# Tuning a nanobody against a GIY-YIG protein

A methionine on a loop is the landmark of this binding site, with side chains from several parts of the starting nanobody gathered around it. It belongs to a GIY-YIG domain-containing protein from Candidatus Nitrosotenuis uzonensis. All structures and binding effects here are computational predictions, and none has been measured.

Target sequence: MSTELAWSDWLDFSQEQISMVPESSGVYMMHAAMKILYIGGSSNIKGSVSELASKECTCNAKRFKYAKTADYKQEAGRLIQEYKQKHGGSMPICM

Starting nanobody: QVQLQESGGGLVQAGGSLRLSCAASGYSISDYEMGWYRQAPGKEREFVAAIMYSARTDYADSVKGRFTISRDNAKNTVYLQMNSLKPEDTAVYYCAALDLVRGFDTYWGQGTQVTVSS

A model of the two together, with the target as the first chain:
């Protein structure tokens, strides 16, 4: 009924905390300055979050969180759609 | 429904201090990122400070060392202590709440004017 993803706490977007992220599939999101910057999903959360730390726009994130799920494509799509519904159809700024 | 009410704005001389308050109603702030933005005439609204439910804080470079954000969950209130004020701090200050747990809603207060005279 609800979103039942088992989200981590919001973690600092630092190499130390990124190094602790599992290499499993799942979804993640990033924020800074009270804005969600990016919502994504992949087969390797750690790899994807690590890569985004060096990319323009997402390198400005202050915090991120993740949730492991085998259904990362469906769940990422659902999260992005929910964001768009609440923001007039706009994507997060880094997407 | 979240409602945010700022108070504590006013006129102050450069070098002075003010403490802004933001009282929330309609829910507990314990699950939100709370923060402050400001907007000077003719400028875009800019980030000032934020505090996570975990008490981690972030500040804009222009206010670091002068402004302190804090929260009192029992009073459902967030504070911005502004010290060593400068004329360039003159702006309307907006309290904001971002729901990082259940959705992506951002809630804004009506704003409170801070004017710093030289």
């Amino acid at each position: 009924m609800s979103t039942e993803l088992a989200w981590s706490d919001w973690l600092d977007f630092s190499q130390e905390q990124i190094s602790m992220v599992p290499e499993s599939s799942g979804v993640y999101m990033m924020h800074a300055a009270m804005k969600i910057l990016y919502i994504g999903g992949s087969s390797n959360i750690k790899g994807s979050v690590s890569e985004l730390a060096s990319k323009e726009c997402t390198c400005n994130a202050k915090r991120f969180k993740y949730a492991k799920t085998a259904d990362y494509k469906q769940e990422a799509g659902r999260l992005i759609q929910e964001y768009k519904q609440k923001h007039g159809g706009s994507m997060p700024i880094c997407m | 429904q979240v409602q945010l009410q700022e108070s504590g704005g006013g006129l102050v001389q450069a070098g002075g201090s003010l403490r802004l308050s933001c009282a929330a109603s309609g829910y507990s702030i314990s699950d939100y990122e709370m923060g402050w933005y400001r907007q000077a005439p003719g400028k875009e609204r800019e980030f000032v400070a934020a505090i996570m439910y975990s008490a981690r804080t972030d500040y804009a470079d222009s206010v670091k060392g002068r402004f302190t954000i804090s929260r009192d969950n029992a009073k459902n209130t967030v504070y911005l202590q502004m010290n060593s004020l400068k004329p360039e701090d003159t702006a309307v200050y907006y309290c904001a709440a971002l729901d990082l747990v259940r959705g992506f809603d951002t809630y804004w207060g009506q704003g409170t004017q801070v004017t710093v005279s030289s």

Numbering runs straight along each chain, with no antibody scheme. The landmark is target Met34, and the binder happens to start with a Met34 of its own. Each variant makes one swap in the current lead, the best design so far, and is judged against it.

1. What does M34W do in CDR1? The binder's Met34 only grazes the target's. Result: computed binding goes up, and this variant becomes the current lead. Trp34 makes hardly any contact either, but its neighbor Glu33 gains a hydrogen bond to the target's Met34 backbone and a salt bridge to target Arg63. Some contacts elsewhere are lost. The larger ring may act indirectly, by changing how CDR1 sits.

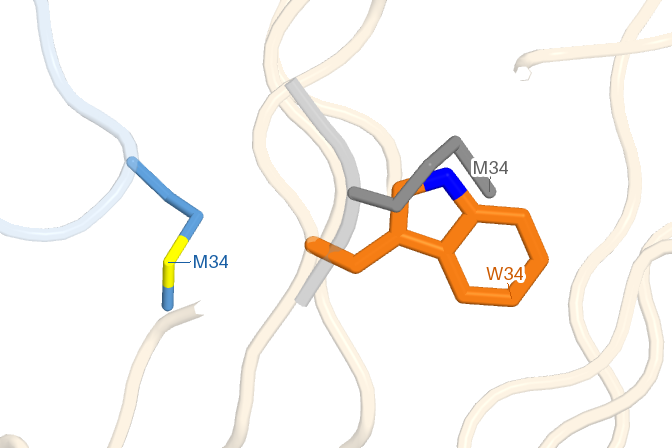
M34W beside target Met34, with the old side chain in gray, the new one in orange and the target in blue. Dashes in these pictures mark polar contacts in a single prediction; a bond that most other predictions lack is treated as absent in the text.

2. How does D31I fare? Binder Asp31, also in CDR1, has no consistent partner on the target. Result: predicted affinity is lower. Ile31 finds no partner either. Binder Tyr32 now meets target Trp10 and His31, while Glu33 loses its salt bridge to target Arg63. Replacing a small, charged side chain with a branched, greasy one may shift the loop.

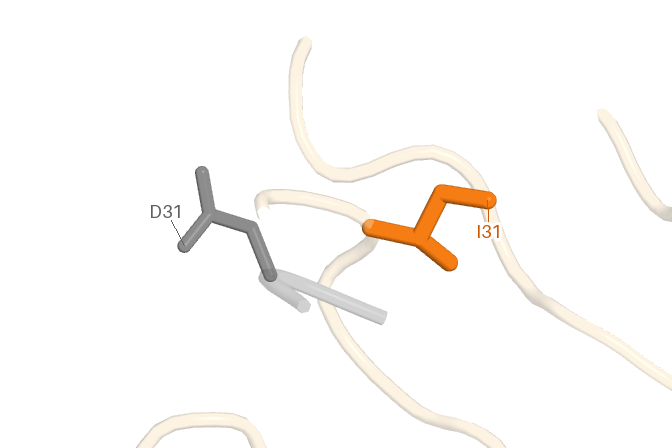
D31I, with no target residue near enough to draw.

3. What happens when G35A adds a methyl group? Binder Gly35 lies at the end of CDR1, just brushing target Met34. Result: computed binding goes down sharply. Ala35 presses against the methionine, but binder Glu33 loses its hold on that residue, and Tyr37 loses its hydrogen bond to the backbone of target Ala33. Glycine probably leaves the room this target loop needs to settle in.

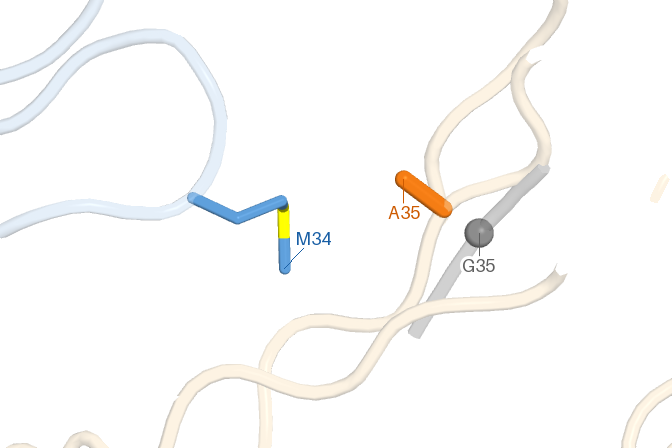
G35A near target Met34, with the old binder superimposed on the new pose.

4. What does T106E change in CDR3? Binder Thr106 rests against target Met34 and hydrogen-bonds to its backbone. Result: the swap is predicted to be neutral. Glu106 gives up those contacts and forms a salt bridge with target Lys35, which looks like an even trade. The current lead keeps its threonine.

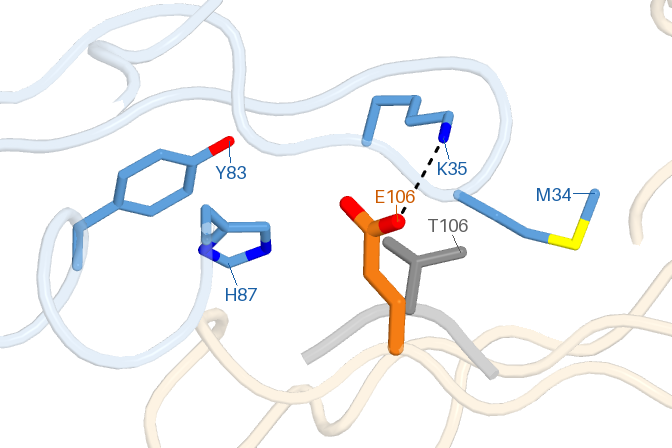
T106E with target Met34, Lys35, Tyr83 and His87.

5. How does L100W affect the interface? Binder Leu100, in CDR3, lies against target Trp10 and His31, and its backbone hydrogen-bonds to Trp10. Result: the predicted effect is negative. Trp100 still touches Trp10 but leaves His31, and its backbone bonds to target Lys65 instead. Binder Glu33 also loses its links to the target's Met34 backbone and Arg63. The bulky indole may be nudging the binder out of position.

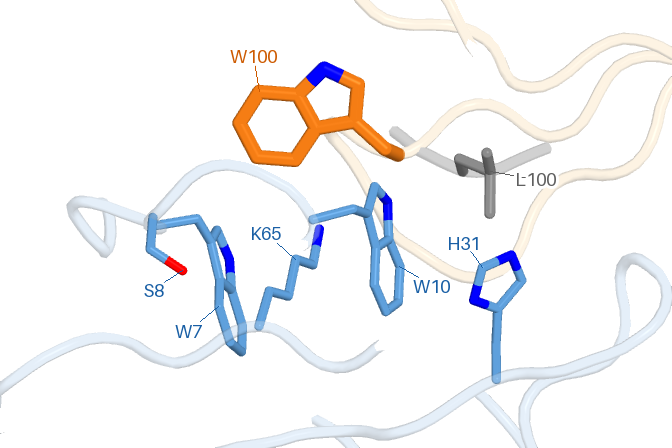
L100W with target Trp7, Ser8, Trp10, His31 and Lys65.

6. And L100F? This puts a smaller aromatic ring in place of the same leucine beside target Trp10 and His31. Result: predicted affinity is again lower. Phe100 keeps both neighbors and even reaches target Ile36, yet the backbone bond moves to Lys65 and binder Glu33 loses the same links. Taken together, the two variants suggest that leucine's shape suits this spot better than a flat ring does.

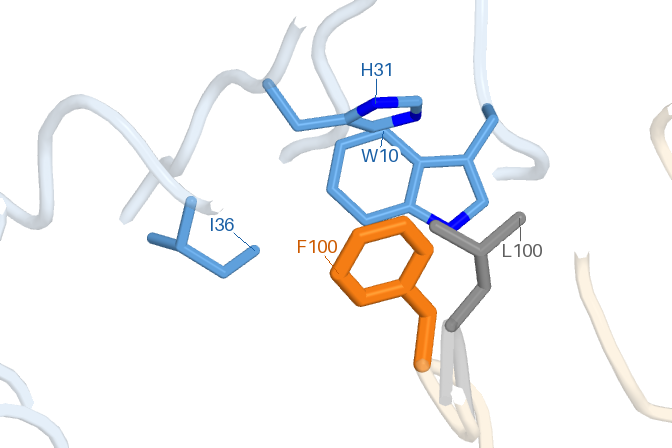
L100F with target Trp10, His31 and Ile36.

7. What follows from R56S in CDR2? Binder Arg56 forms a salt bridge with target Asp12, but also leans on target Arg63, another positive charge. Result: computed binding holds about level, and the swap is not kept. Ser56 hydrogen-bonds to Arg63. Losing an attraction and a repulsion together may leave little net change.

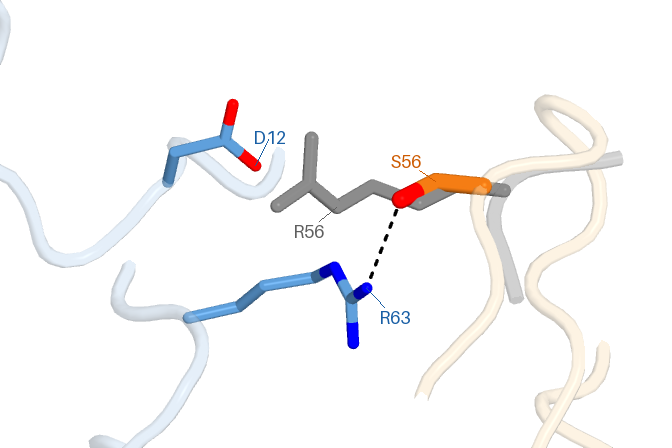
R56S with target Asp12 and Arg63.

8. How does D58E play out? Binder Asp58, in CDR2, touches target Lys62 and pairs with Arg63. Result: predicted affinity is essentially unchanged, so Asp58 stays. The longer Glu58 remains against Lys62 and trades the salt bridge for a hydrogen bond to the target's Ala33 backbone, which may compensate. Binder Glu33 loses the same links as in the Leu100 variants, so that loss alone does not settle an outcome.

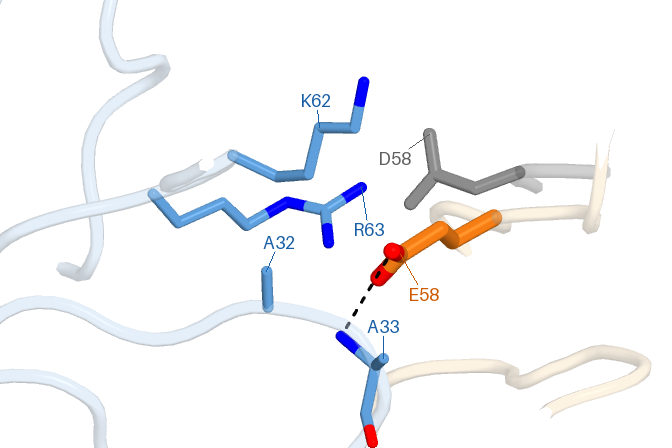
D58E with target Ala32, Ala33, Lys62 and Arg63.

9. What about D58W? Here the aspartate next to target Lys62 and Arg63 gives way to a large, uncharged ring. Result: the swap is predicted to be deleterious. Trp58 lies against Lys62, but neither it nor binder Glu33 pairs with Arg63. Unlike glutamate, it makes no replacement hydrogen bond. This basic patch seems to prefer an acid.

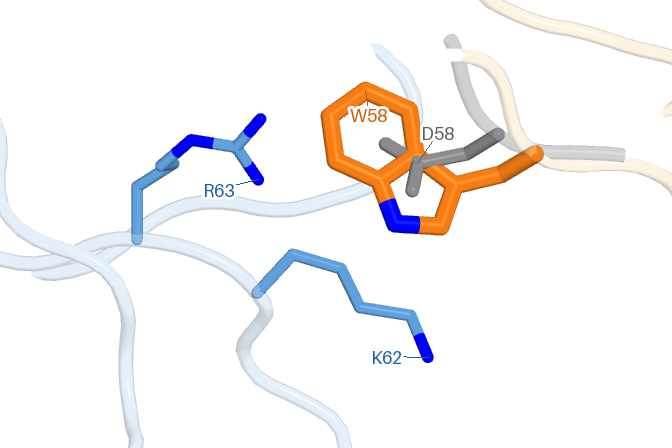
D58W with target Lys62 and Arg63.

10. What does a side chain do at G103Q? Binder Gly103, in CDR3, skims target Glu82, Lys86 and His87, around the end of a helix. Result: the predicted effect is neutral, and glycine stays. Gln103 only brushes Lys86. There appears to be room here, but the amide finds little to do.

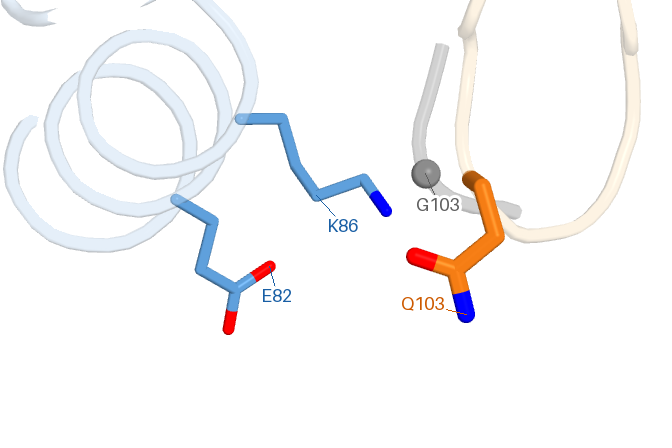
G103Q with target Glu82 and Lys86.

11. How does the short acid of T106D behave? The swap removes the binder threonine that touches target Met34 and bonds to its backbone. Result: computed binding stays about the same, and the current lead stands. Asp106 makes only glancing contact with target His87 and no salt bridge to Lys35. Since both acids are tolerated, the threonine's hydrogen bond seems dispensable.

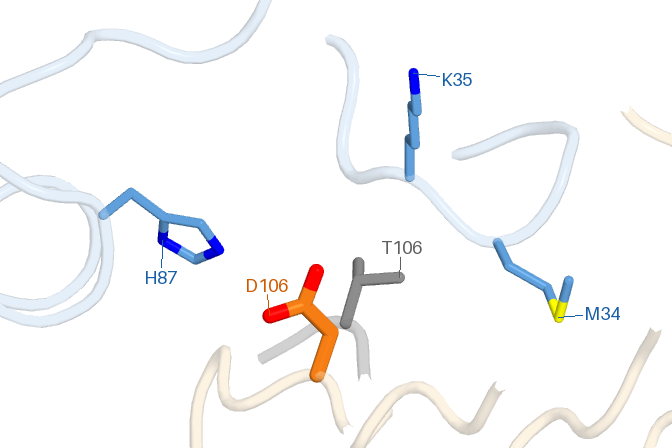
T106D with target Met34, Lys35 and His87.

12. What comes of trading acid for amide with D105Q? Binder Asp105 paired with target Lys86 in the starting design, but in the current lead it merely grazes Lys86 and His87. Result: the swap is predicted to be beneficial and joins M34W in the current lead. Gln105 touches those residues just as lightly, while binder Phe104 gains contact with target Lys65. CDR3 may sit a little differently, though the contacts offer no clear explanation.

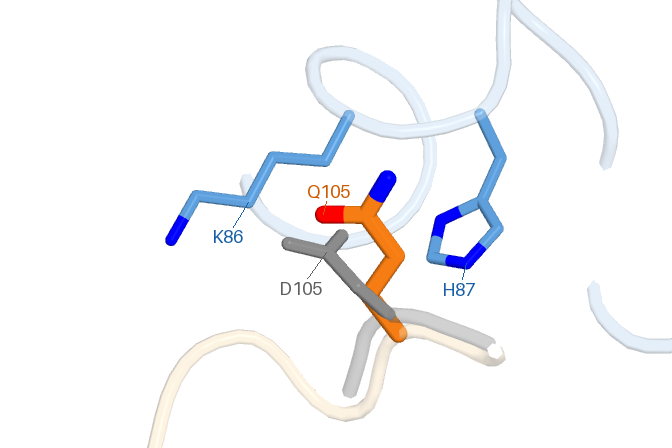
D105Q with target Lys86 and His87.

13. What if R56A trims the arginine to a methyl group? Binder Arg56 still pairs with target Asp12 while lying close to Arg63. Result: predicted affinity hardly moves, and the swap is dropped. Ala56 scarcely reaches Arg63, and the rest of the interface is undisturbed. As with serine, the arginine's net contribution looks small.

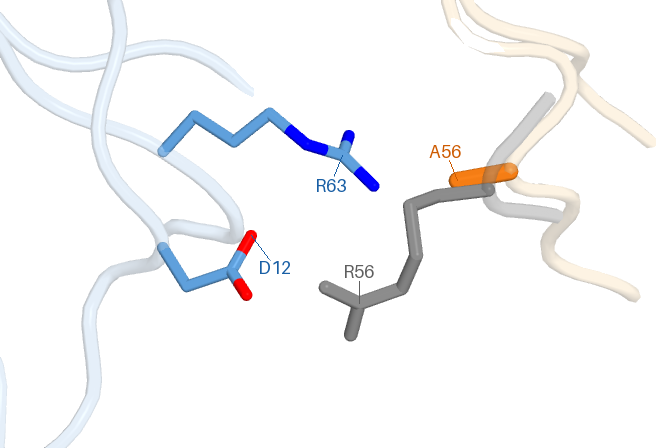
R56A with target Asp12 and Arg63.

14. And a hydrophobic side chain, with R56L? Once more, the binder residue replaced is the arginine touching target Asp12 and Arg63. Result: the swap is predicted to be neutral, so Arg56 remains. Leu56 rests against Arg63, while binder Glu33 loses its salt bridge there. Polar, small and greasy replacements all fare alike, suggesting a permissive position.

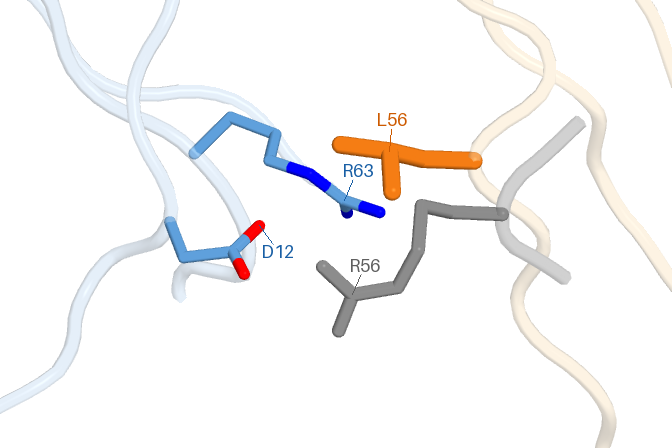
R56L with target Asp12 and Arg63.

15. What does S54D do in CDR2? Binder Ser54 makes no lasting contact with the target. Result: computed binding goes up, and Asp54 enters the current lead. It has no target partner either, but nearby Arg56 gains a hydrogen bond to the backbone of target Trp10, while binder Phe104 slips off Lys65. The aspartate may steady the loop or help orient the arginine.

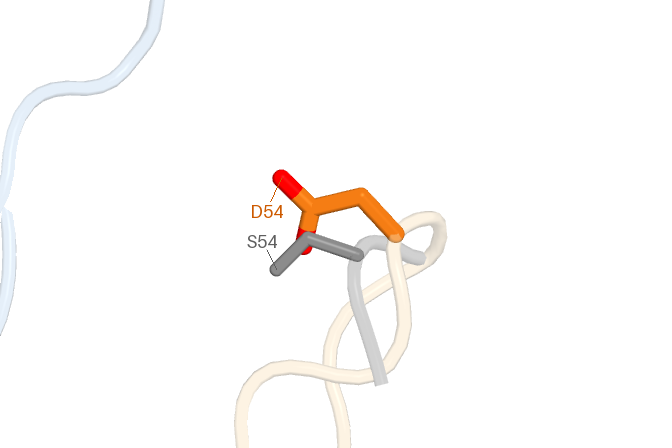
S54D, with no target residue within drawing range.

16. How does an acid fare at G103D? Binder Gly103 is now in faint contact with target Lys86 and His87. Result: predicted affinity is higher, and the swap is kept. Asp103 settles against Lys86, binder Gln105 meets His87, and Phe104 regains Lys65. No salt bridge is modelled, but attraction to the lysine is a plausible reason. That would fit the neutral outcome for glutamine, though it was tried in an earlier lead.

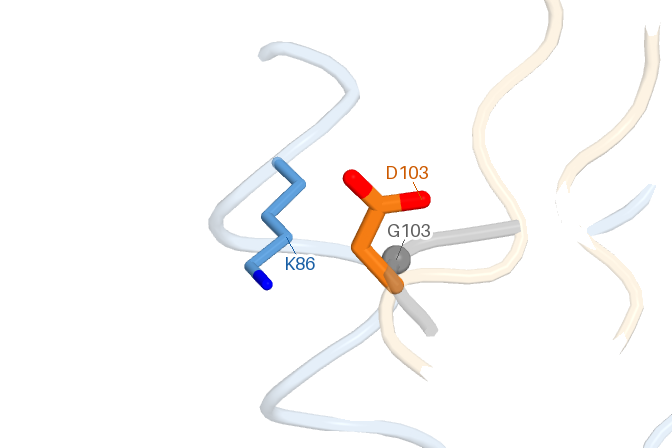
G103D with target Lys86.

The best design overall is M34W+S54D+G103D+D105Q. Its predicted binding is far stronger than that of the starting nanobody, and its interface is modelled with confidence.

Final nanobody: QVQLQESGGGLVQAGGSLRLSCAASGYSISDYEWGWYRQAPGKEREFVAAIMYDARTDYADSVKGRFTISRDNAKNTVYLQMNSLKPEDTAVYYCAALDLVRDFQTYWGQGTQVTVSS

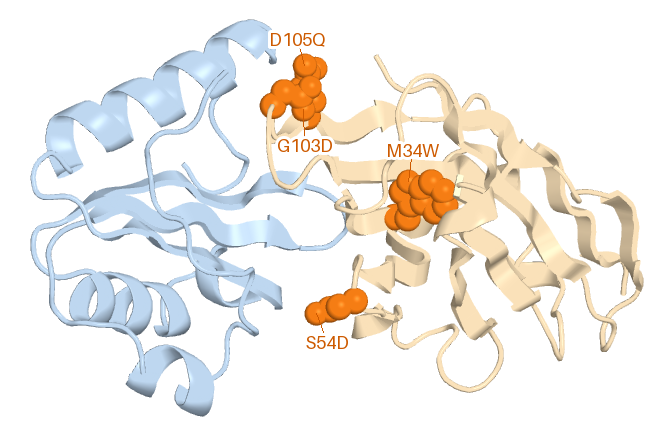
The final complex, with the target in pale blue, the binder in pale orange and the side chains changed from the start as orange spheres.

## What this target wants

The predictions favor a close fit around the target's Ala33 and Met34. Binder Glu33, Tyr37 and Thr106 hydrogen-bond to that loop's backbone, while Phe47, Ala96 and Leu98 supply a nonpolar surface. Glycine is favored at binder position 35, where even alanine carries a large predicted cost.

Target Trp10 and His31 are covered by binder Met52 and Leu100, with Tyr53 also on the tryptophan. The predictions prefer leucine to aromatic rings at position 100, while binder Phe104 finds an apparent home against target Met29, Ile36 and Lys65.

Near the target's basic residues, the models favor well-placed acids: binder Glu33 and Asp58 by Arg63, and Asp103 by Lys86. Glutamate also serves at position 58, but tryptophan is one to avoid. Charge is no blanket rule, since glutamine is preferred to aspartate at 105, and positions 56 and 106 tolerate every swap tried.

Binder residues with little or no target contact count too. The predictions favor Trp34 and Asp54, and disfavor isoleucine in place of Asp31, probably through their effects on the loops that do the touching.